# Varying a minibinder against ribosome-binding factor A

The target is ribosome-binding factor A from Verrucomicrobiota: MSNRNIRVSELLKREISEILHTRYQKESVTVTITGVDVSPDHSQATVFYSFLADQTDLWGTQRFLDQVSGKIRHEVGKRIVLKRIPALRFEFDEALSQGYRINDIIDSLELADDQRED

The starting minibinder is: SQRERYRAFLEANGRRLERKIDEAIARGDAEKLVRYFELYLEAAYIYGKYVAGGSPEAIINSPLGIRARELAARVKRALQ

Co-folded model of the target and the binder:
């Protein structure tokens, strides 16, 4: 993975997040962009997202993001100078979500031990 | 990349759970041992699915999958 891909990924993450929260405020109020992976040929970028709160409408959010991905890509092209603006594919960050859940369960079990320790 | 960050994050979850399993064995805490081992199996599944390629073979043969089978033997002995 090159330093250029890292910089493009961070730039895309920042710009996509801002576009979502300025132009699509109502639809994205609970949505957080957690990362962007750009393909080696720069033709595609996977944009990972999660929820700020206990949001359960994953299908609706995914559908919305799919519907506006082209418009978001177009806005990205206006905001940054890249030789190639990748096509955007939004994906729920299930691995991060599940990893945090595991940590929360461990923390809860440790707290219970501390409270029961005489 | 994001996948590299997942790998580090989920491996750290695995290491933390191994420490908790070791502690539970040393304490003779069977209830916590079972709970931490169940969580380790979840972590191994998540790792195999999202980092190692997602096939049943990738899950079983991932680093956490291999380690889970080793831990299973230790857990079984500790619960006897």
């Amino acid at each position: 993975m090159s330093n250029r891909n890292i910089r493009v990924s961070e730039l895309l993450k920042r710009e996509i997040s801002e576009i979502l929260h300025t132009r699509y405020q109502k639809e994205s109020v609970t949505v957080t962009i957690t990362g962007v992976d750009v393909s080696p040929d720069h033709s595609q970028a996977t944009v990972f997202y999660s929820f700020l709160a206990d949001q359960t409408d994953l299908w609706g959010t995914q559908r919305f993001l799919d519907q506006v991905s082209g418009k978001i890509r177009h806005e990205v092209g206006k905001r940054i100078v890249l030789k190639r603006i990748p096509a955007l594919r939004f994906e729920f960050d299930e691995a991060l979500s599940q990893g945090y859940r595991i940590n929360d369960i461990i923390d809860s079990l440790e707290l219970a031990d501390d409270q029961r320790e005489d | 990349s994001q996948r590299e960050r997942y790998r580090a994050f989920l491996e750290a979850n695995g290491r933390r759970l191994e420490r908790k399993i070791d502690e539970a064995i040393a304490r003779g805490d069977a209830e916590k041992l079972v709970r931490y081992f169940e969580l380790y199996l979840e972590a191994a599944y998540i790792y195999g699915k999202y980092v190692a390629g997602g096939s049943p073979e990738a899950i079983i043969n991932s680093p956490l999958g291999i380690r889970a089978r080793e831990l299973a033997a230790r857990v079984k002995r500790a619960l006897q």

All structures and outcomes here are computed, not measured, and each effect comes from comparing predicted interfaces.

1. The first candidate changes Phe9 to Tyr in the binder's first helix, where the ring rests against target Leu96, Gly99 and Tyr100. Predicted affinity falls, so the starting design remains the running best. The variant has no reliable pose, but an added hydroxyl may be costly to bury in this largely nonpolar patch.

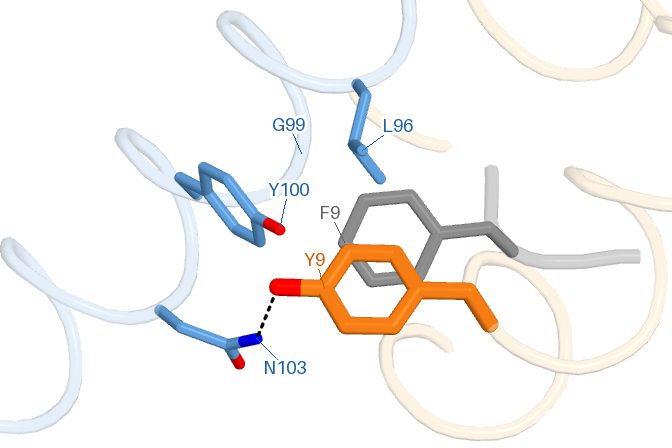
Binder Phe9 to Tyr, with the old side chain gray, the new one orange, and target Leu96, Gly99 and Tyr100 blue. Only one of the repeated predictions is pictured each time, with dashes for its possible hydrogen bonds; only those that persist from model to model count as bonds in the text.

2. In the binder's second helix, Ile46 to His replaces a side chain lying against target Ala95 and Gln98. The candidate comes out behind in the prediction. Its contacts are uncertain, though a polar ring probably suits this spot less well than an aliphatic group.

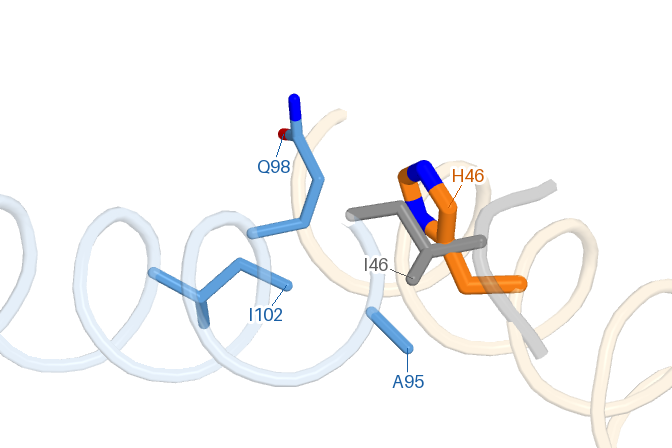
Ile46 to His beside target Ala95, Gln98 and Ile102.

3. Gln2 to Lys alters a first-helix residue that touches target Phe48, hydrogen-bonds to Asp93 and makes a backbone hydrogen bond to Asp37. The modelled interaction gets weaker. No dependable pose emerges, but lysine's charge may be a poor substitute for the amide's hydrogen-bonding geometry.

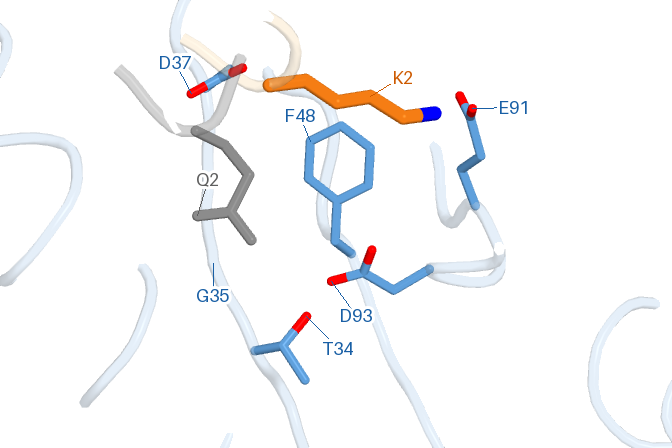
Gln2 to Lys, overlaid on the earlier design's pose, with target Asp37, Phe48 and Asp93.

4. Arg35 to Gln changes a second-helix residue that only grazes target Ile105 and Leu109. Predicted affinity holds roughly steady, and Arg35 stays. The glutamine settles against Leu109, apparently adding little.

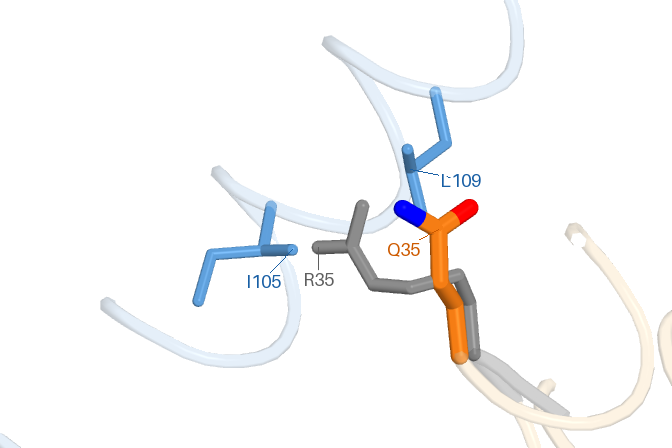
Arg35 to Gln near target Ile105 and Leu109.

5. This candidate combines Gln2 to Ala with Leu39 to Phe. Binder Gln2 engages target Asp37, Phe48 and Asp93, while Leu39, on the second helix, meets target Ile105. The pair is predicted to bind worse. Lost hydrogen bonding or crowding by the ring could be responsible, but the pose is unclear and the effects cannot be separated.

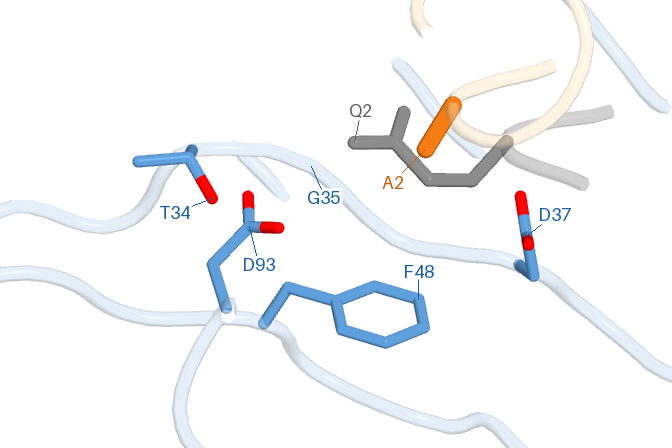
Gln2 to Ala with target Asp37, Phe48 and Asp93.

6. Tyr50 to Met replaces a second-helix ring that lies on target Glu94 and Ala95 and hydrogen-bonds to Glu94. Predicted affinity falls. The new contacts are unresolved, but losing both the flat ring and its hydroxyl is a plausible cause.

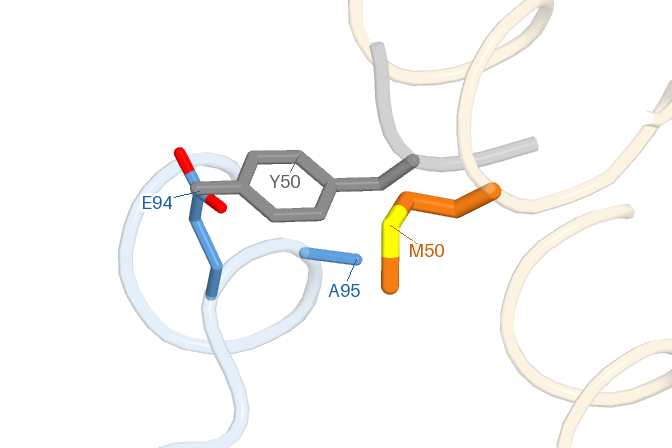
Tyr50 to Met beside target Glu94 and Ala95.

7. Next is Arg16 to Trp, on the first helix. The arginine forms salt bridges with target Asp107 and Glu110, hydrogen-bonds to Asn103 and leans on Ile106. The modelled interaction weakens. The binder cannot be placed reliably, perhaps because a rigid, neutral ring cannot maintain that polar network.

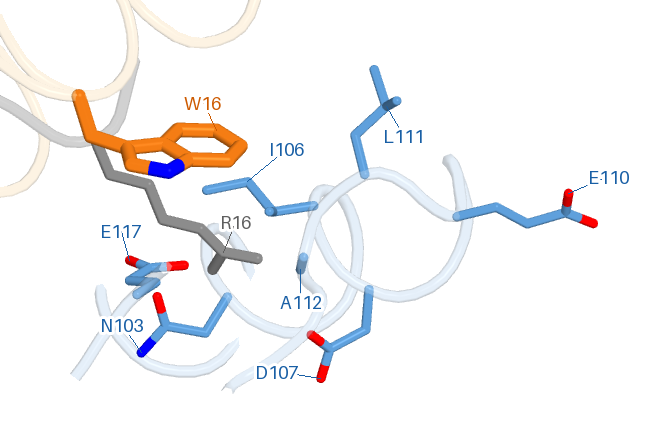
Arg16 to Trp with target Asn103, Ile106, Asp107 and Glu110.

8. Ser1 to Ile arrives together with Phe9 to Ser. The binder's terminal serine only brushes target Met1 and Asp37, whereas its Phe9 covers target Leu96, Gly99 and Tyr100. This candidate comes out behind in the prediction, with no trustworthy pose. Removing the ring may cost nonpolar packing, although neither substitution is tested alone.

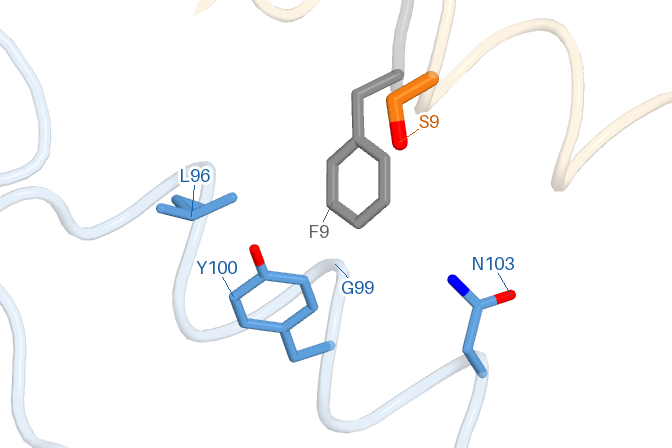
Phe9 to Ser near target Leu96, Gly99 and Tyr100.

9. Arg16 to Tyr puts a hydroxyl-bearing ring where arginine reaches target Asn103, Ile106, Asp107 and Glu110. It is predicted to bind worse. Its placement is uncertain, but tyrosine, like tryptophan, lacks the positive charge that these acidic neighbours probably favor.

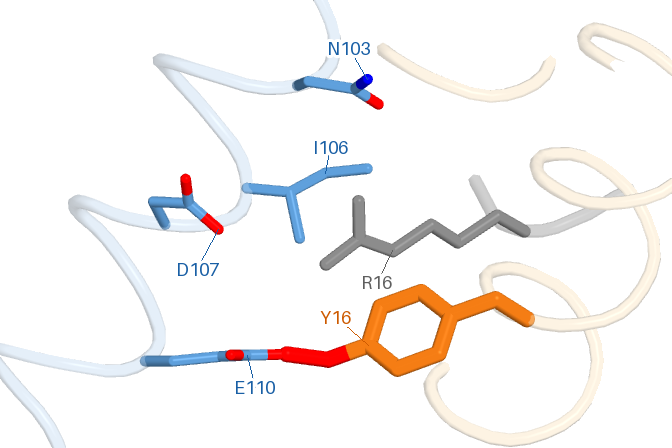
Arg16 to Tyr with target Asn103, Ile106, Asp107 and Glu110.

10. Asn13 to Ile replaces a first-helix residue that hydrogen-bonds to target Asn103 and the backbone of Gly99. Predicted affinity rises sharply, and this becomes the running best. Ile13 packs against those same residues, and binder Leu39 gains contact with target Ile102. Glycine leaves room on a helix surface, and filling it with a nonpolar group likely outweighs hydrogen bonds that compete with water.

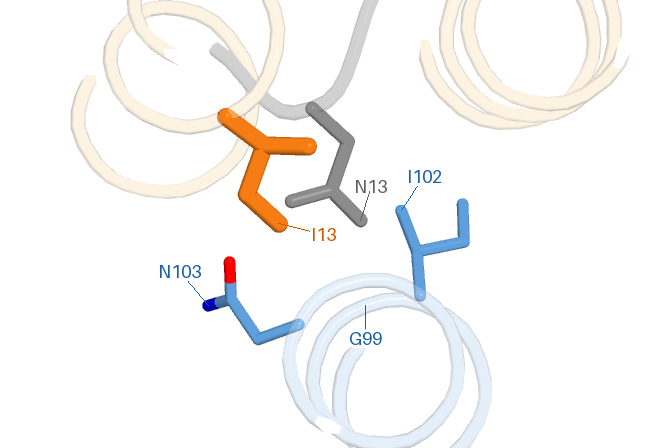
Asn13 to Ile beside target Gly99, Ile102 and Asn103.

11. Leu39 to Ile reshapes a side chain now touching target Ile102 and Ile105. The prediction is about level, so Leu39 stays. Ile39 keeps only Ile105, and binder Ile46 loses target Ala95. Meanwhile, binder Asp29 pairs with target Arg116, and binder Arg35 meets target Leu109, so gains may offset losses.

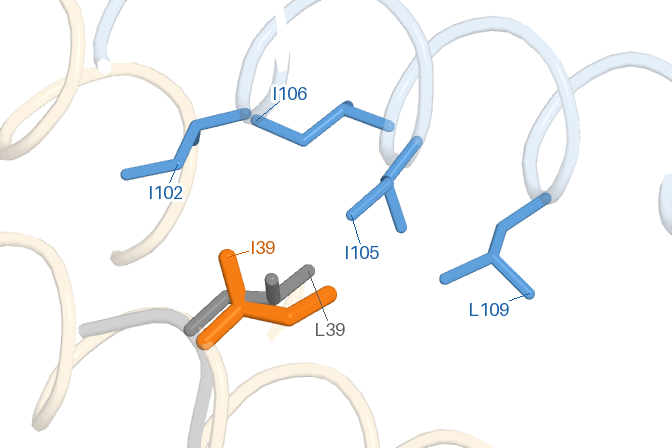
Leu39 to Ile among target Ile102, Ile105, Ile106 and Leu109.

12. Arg16 to Trp returns, now alongside Ile13, with the arginine still contacting target Asn103, Ile106, Asp107 and Glu110. The modelled interaction gets much weaker. Again there is no clear pose, suggesting that the new packing nearby cannot replace arginine's interactions.

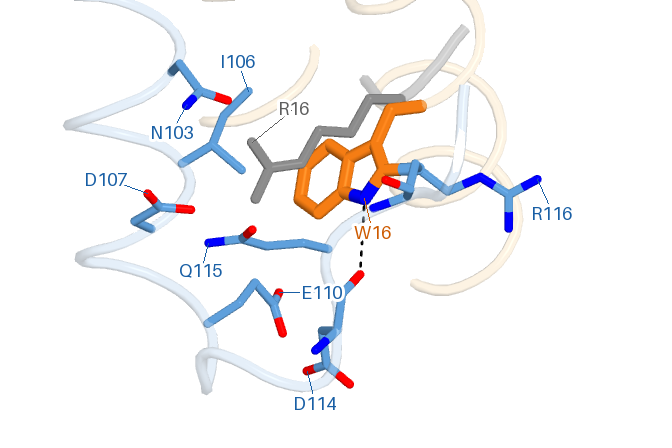
Arg16 to Trp near target Asn103, Ile106, Asp107 and Glu110.

13. Lys20 to Trp changes a first-helix residue that lies along target Ile106 and Glu110 and forms a salt bridge with the latter. Predicted affinity falls. Tryptophan touches target Glu110 and Asp113 and hydrogen-bonds to Glu110, which probably does not repay the lost charge pair and Ile106 contact.

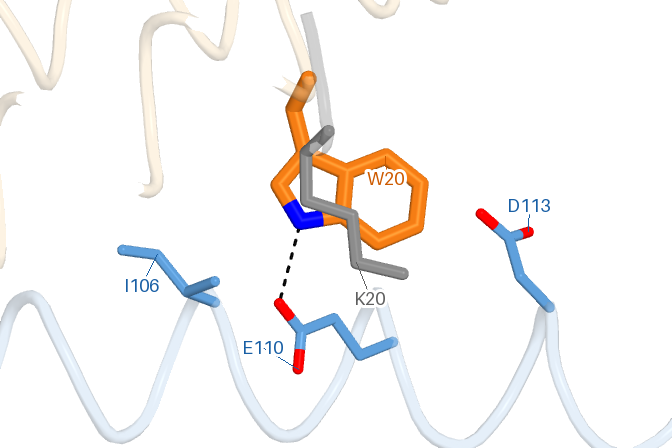
Lys20 to Trp with target Ile106, Glu110 and Asp113.

14. Ser1 to Arg is paired with Leu17 to Trp. The serine scarcely reaches target Asp37, while the first-helix leucine sits against target Ile106. The candidate comes out far behind in the prediction. Tryptophan may be too bulky here, but with two substitutions and no settled pose, the cause remains open.

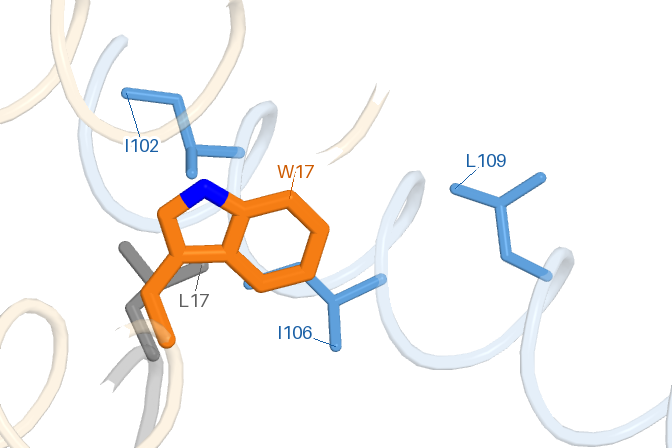
Leu17 to Trp near target Ile102, Ile106 and Leu109.

15. Glu11 to Ser accompanies Ile46 to Leu. The first-helix glutamate has no lasting target contact, and the isoleucine touches target Ala95 and Gln98. The pair is predicted to bind better, and both enter the running best. Ser11 also lacks a steady contact, Leu46 retains Gln98, and binder Lys49 gains a salt bridge to target Glu94. Leucine may fit the helix more comfortably, but neither substitution can be credited alone.

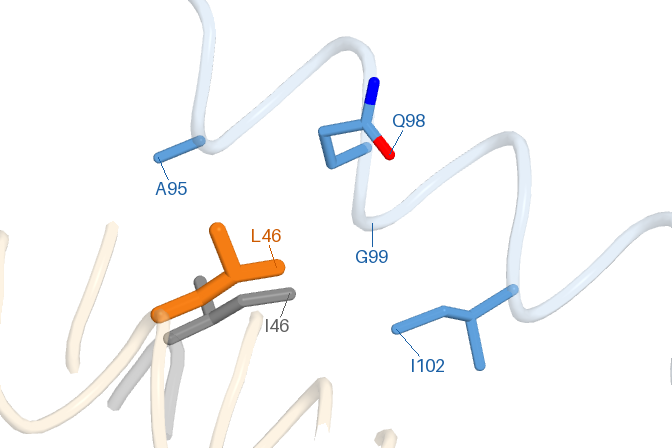
Ile46 to Leu beside target Ala95, Gln98, Gly99 and Ile102.

16. Glu42 to Tyr replaces the second helix's salt-bridge partner for target Arg101. Predicted affinity is essentially unchanged, so Glu42 stays. Tyrosine hydrogen-bonds to target Gln98 and packs against it and Ile102, while binder Ile13 trades target Asn103 for Ile102. The two arrangements seem similarly useful.

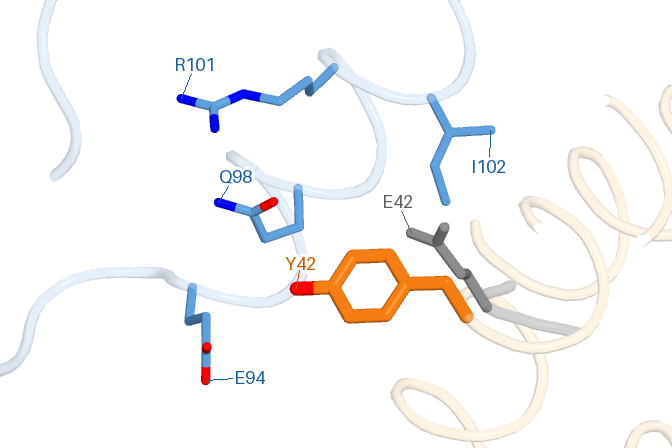
Glu42 to Tyr with target Gln98, Arg101 and Ile102.

17. Tyr50 to Asp exchanges the ring contacting target Glu94 and Ala95 for a short acid. The modelled interaction gets weaker. Asp50 touches only Ala95, and binder Lys49 loses its bridge to Glu94. As with methionine, the missing ring and hydroxyl probably matter, and charge repulsion may add to the cost.

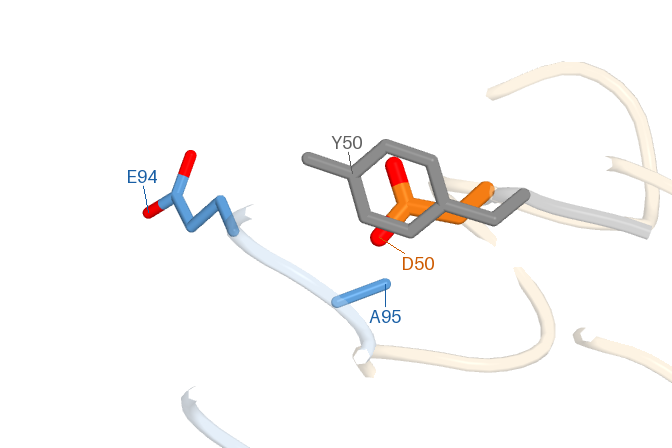
Tyr50 to Asp beside target Glu94 and Ala95.

18. Tyr6 to Arg alters a first-helix residue that rests on target Asp93 and Ala95 and hydrogen-bonds to Asp93. Predicted affinity rises, and the substitution is kept. Arginine preserves the packing and forms a salt bridge with Asp93, likely a better match for that acid. Binder Gln2 picks up hydrogen bonds to target Thr34 and Asp37, and binder Arg5 meets target Gly35, although the bridge from binder Lys49 to target Glu94 disappears.

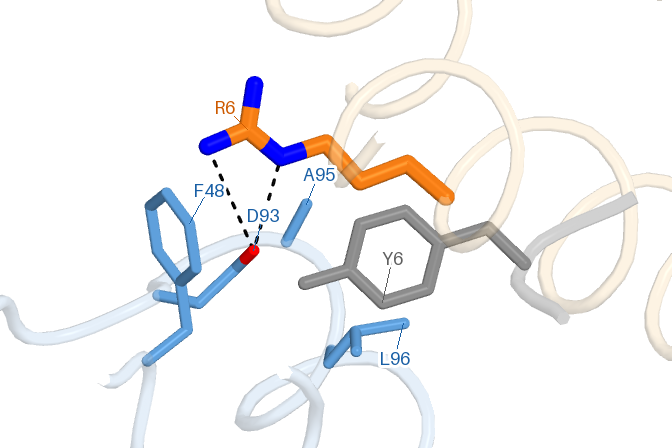
Tyr6 to Arg with target Phe48, Asp93, Ala95 and Leu96.

The best design overall carries Tyr6 to Arg, Glu11 to Ser, Asn13 to Ile and Ile46 to Leu. It has a confidently modelled interface and is predicted to bind far better than the start.

Its sequence is: SQRERRRAFLSAIGRRLERKIDEAIARGDAEKLVRYFELYLEAAYLYGKYVAGGSPEAIINSPLGIRARELAARVKRALQ

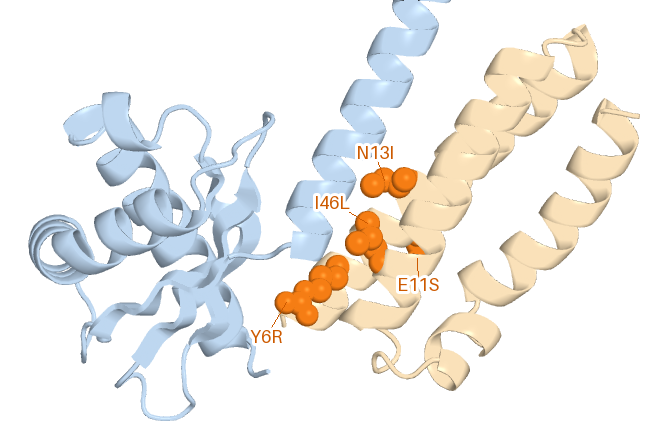
The final complex, with the target pale blue, the binder pale orange and side chains that differ from the start as orange spheres.

Against this target, the predictions favor a nonpolar centre flanked by matched charges. At the centre, binder Phe9 and Ile13 cover the surface around target Gly99, with isoleucine strongly preferred to asparagine at 13. Binder Leu17 and Leu39 meet the target's stripe of Ile102, Ile105 and Ile106, and an aliphatic residue suits binder position 46.

Around that centre, the predictions favor positive side chains facing the target's acids: binder Arg6 for Asp93, Arg16 for Asp107 and Lys20 for Glu110. They also favor keeping binder Gln2 and Tyr50, which combine packing with hydrogen bonds. There is some freedom elsewhere, since the binder tolerates Gln at 35, Ile at 39 and Tyr at 42.

The predictions argue against aromatic replacements for the charges at binder positions 16 and 20, extra polarity at 9 or 46, lysine at 2, and removing the tyrosine at 50. Large rings at 17 and 39 also deserve caution, though that evidence comes only from paired substitutions.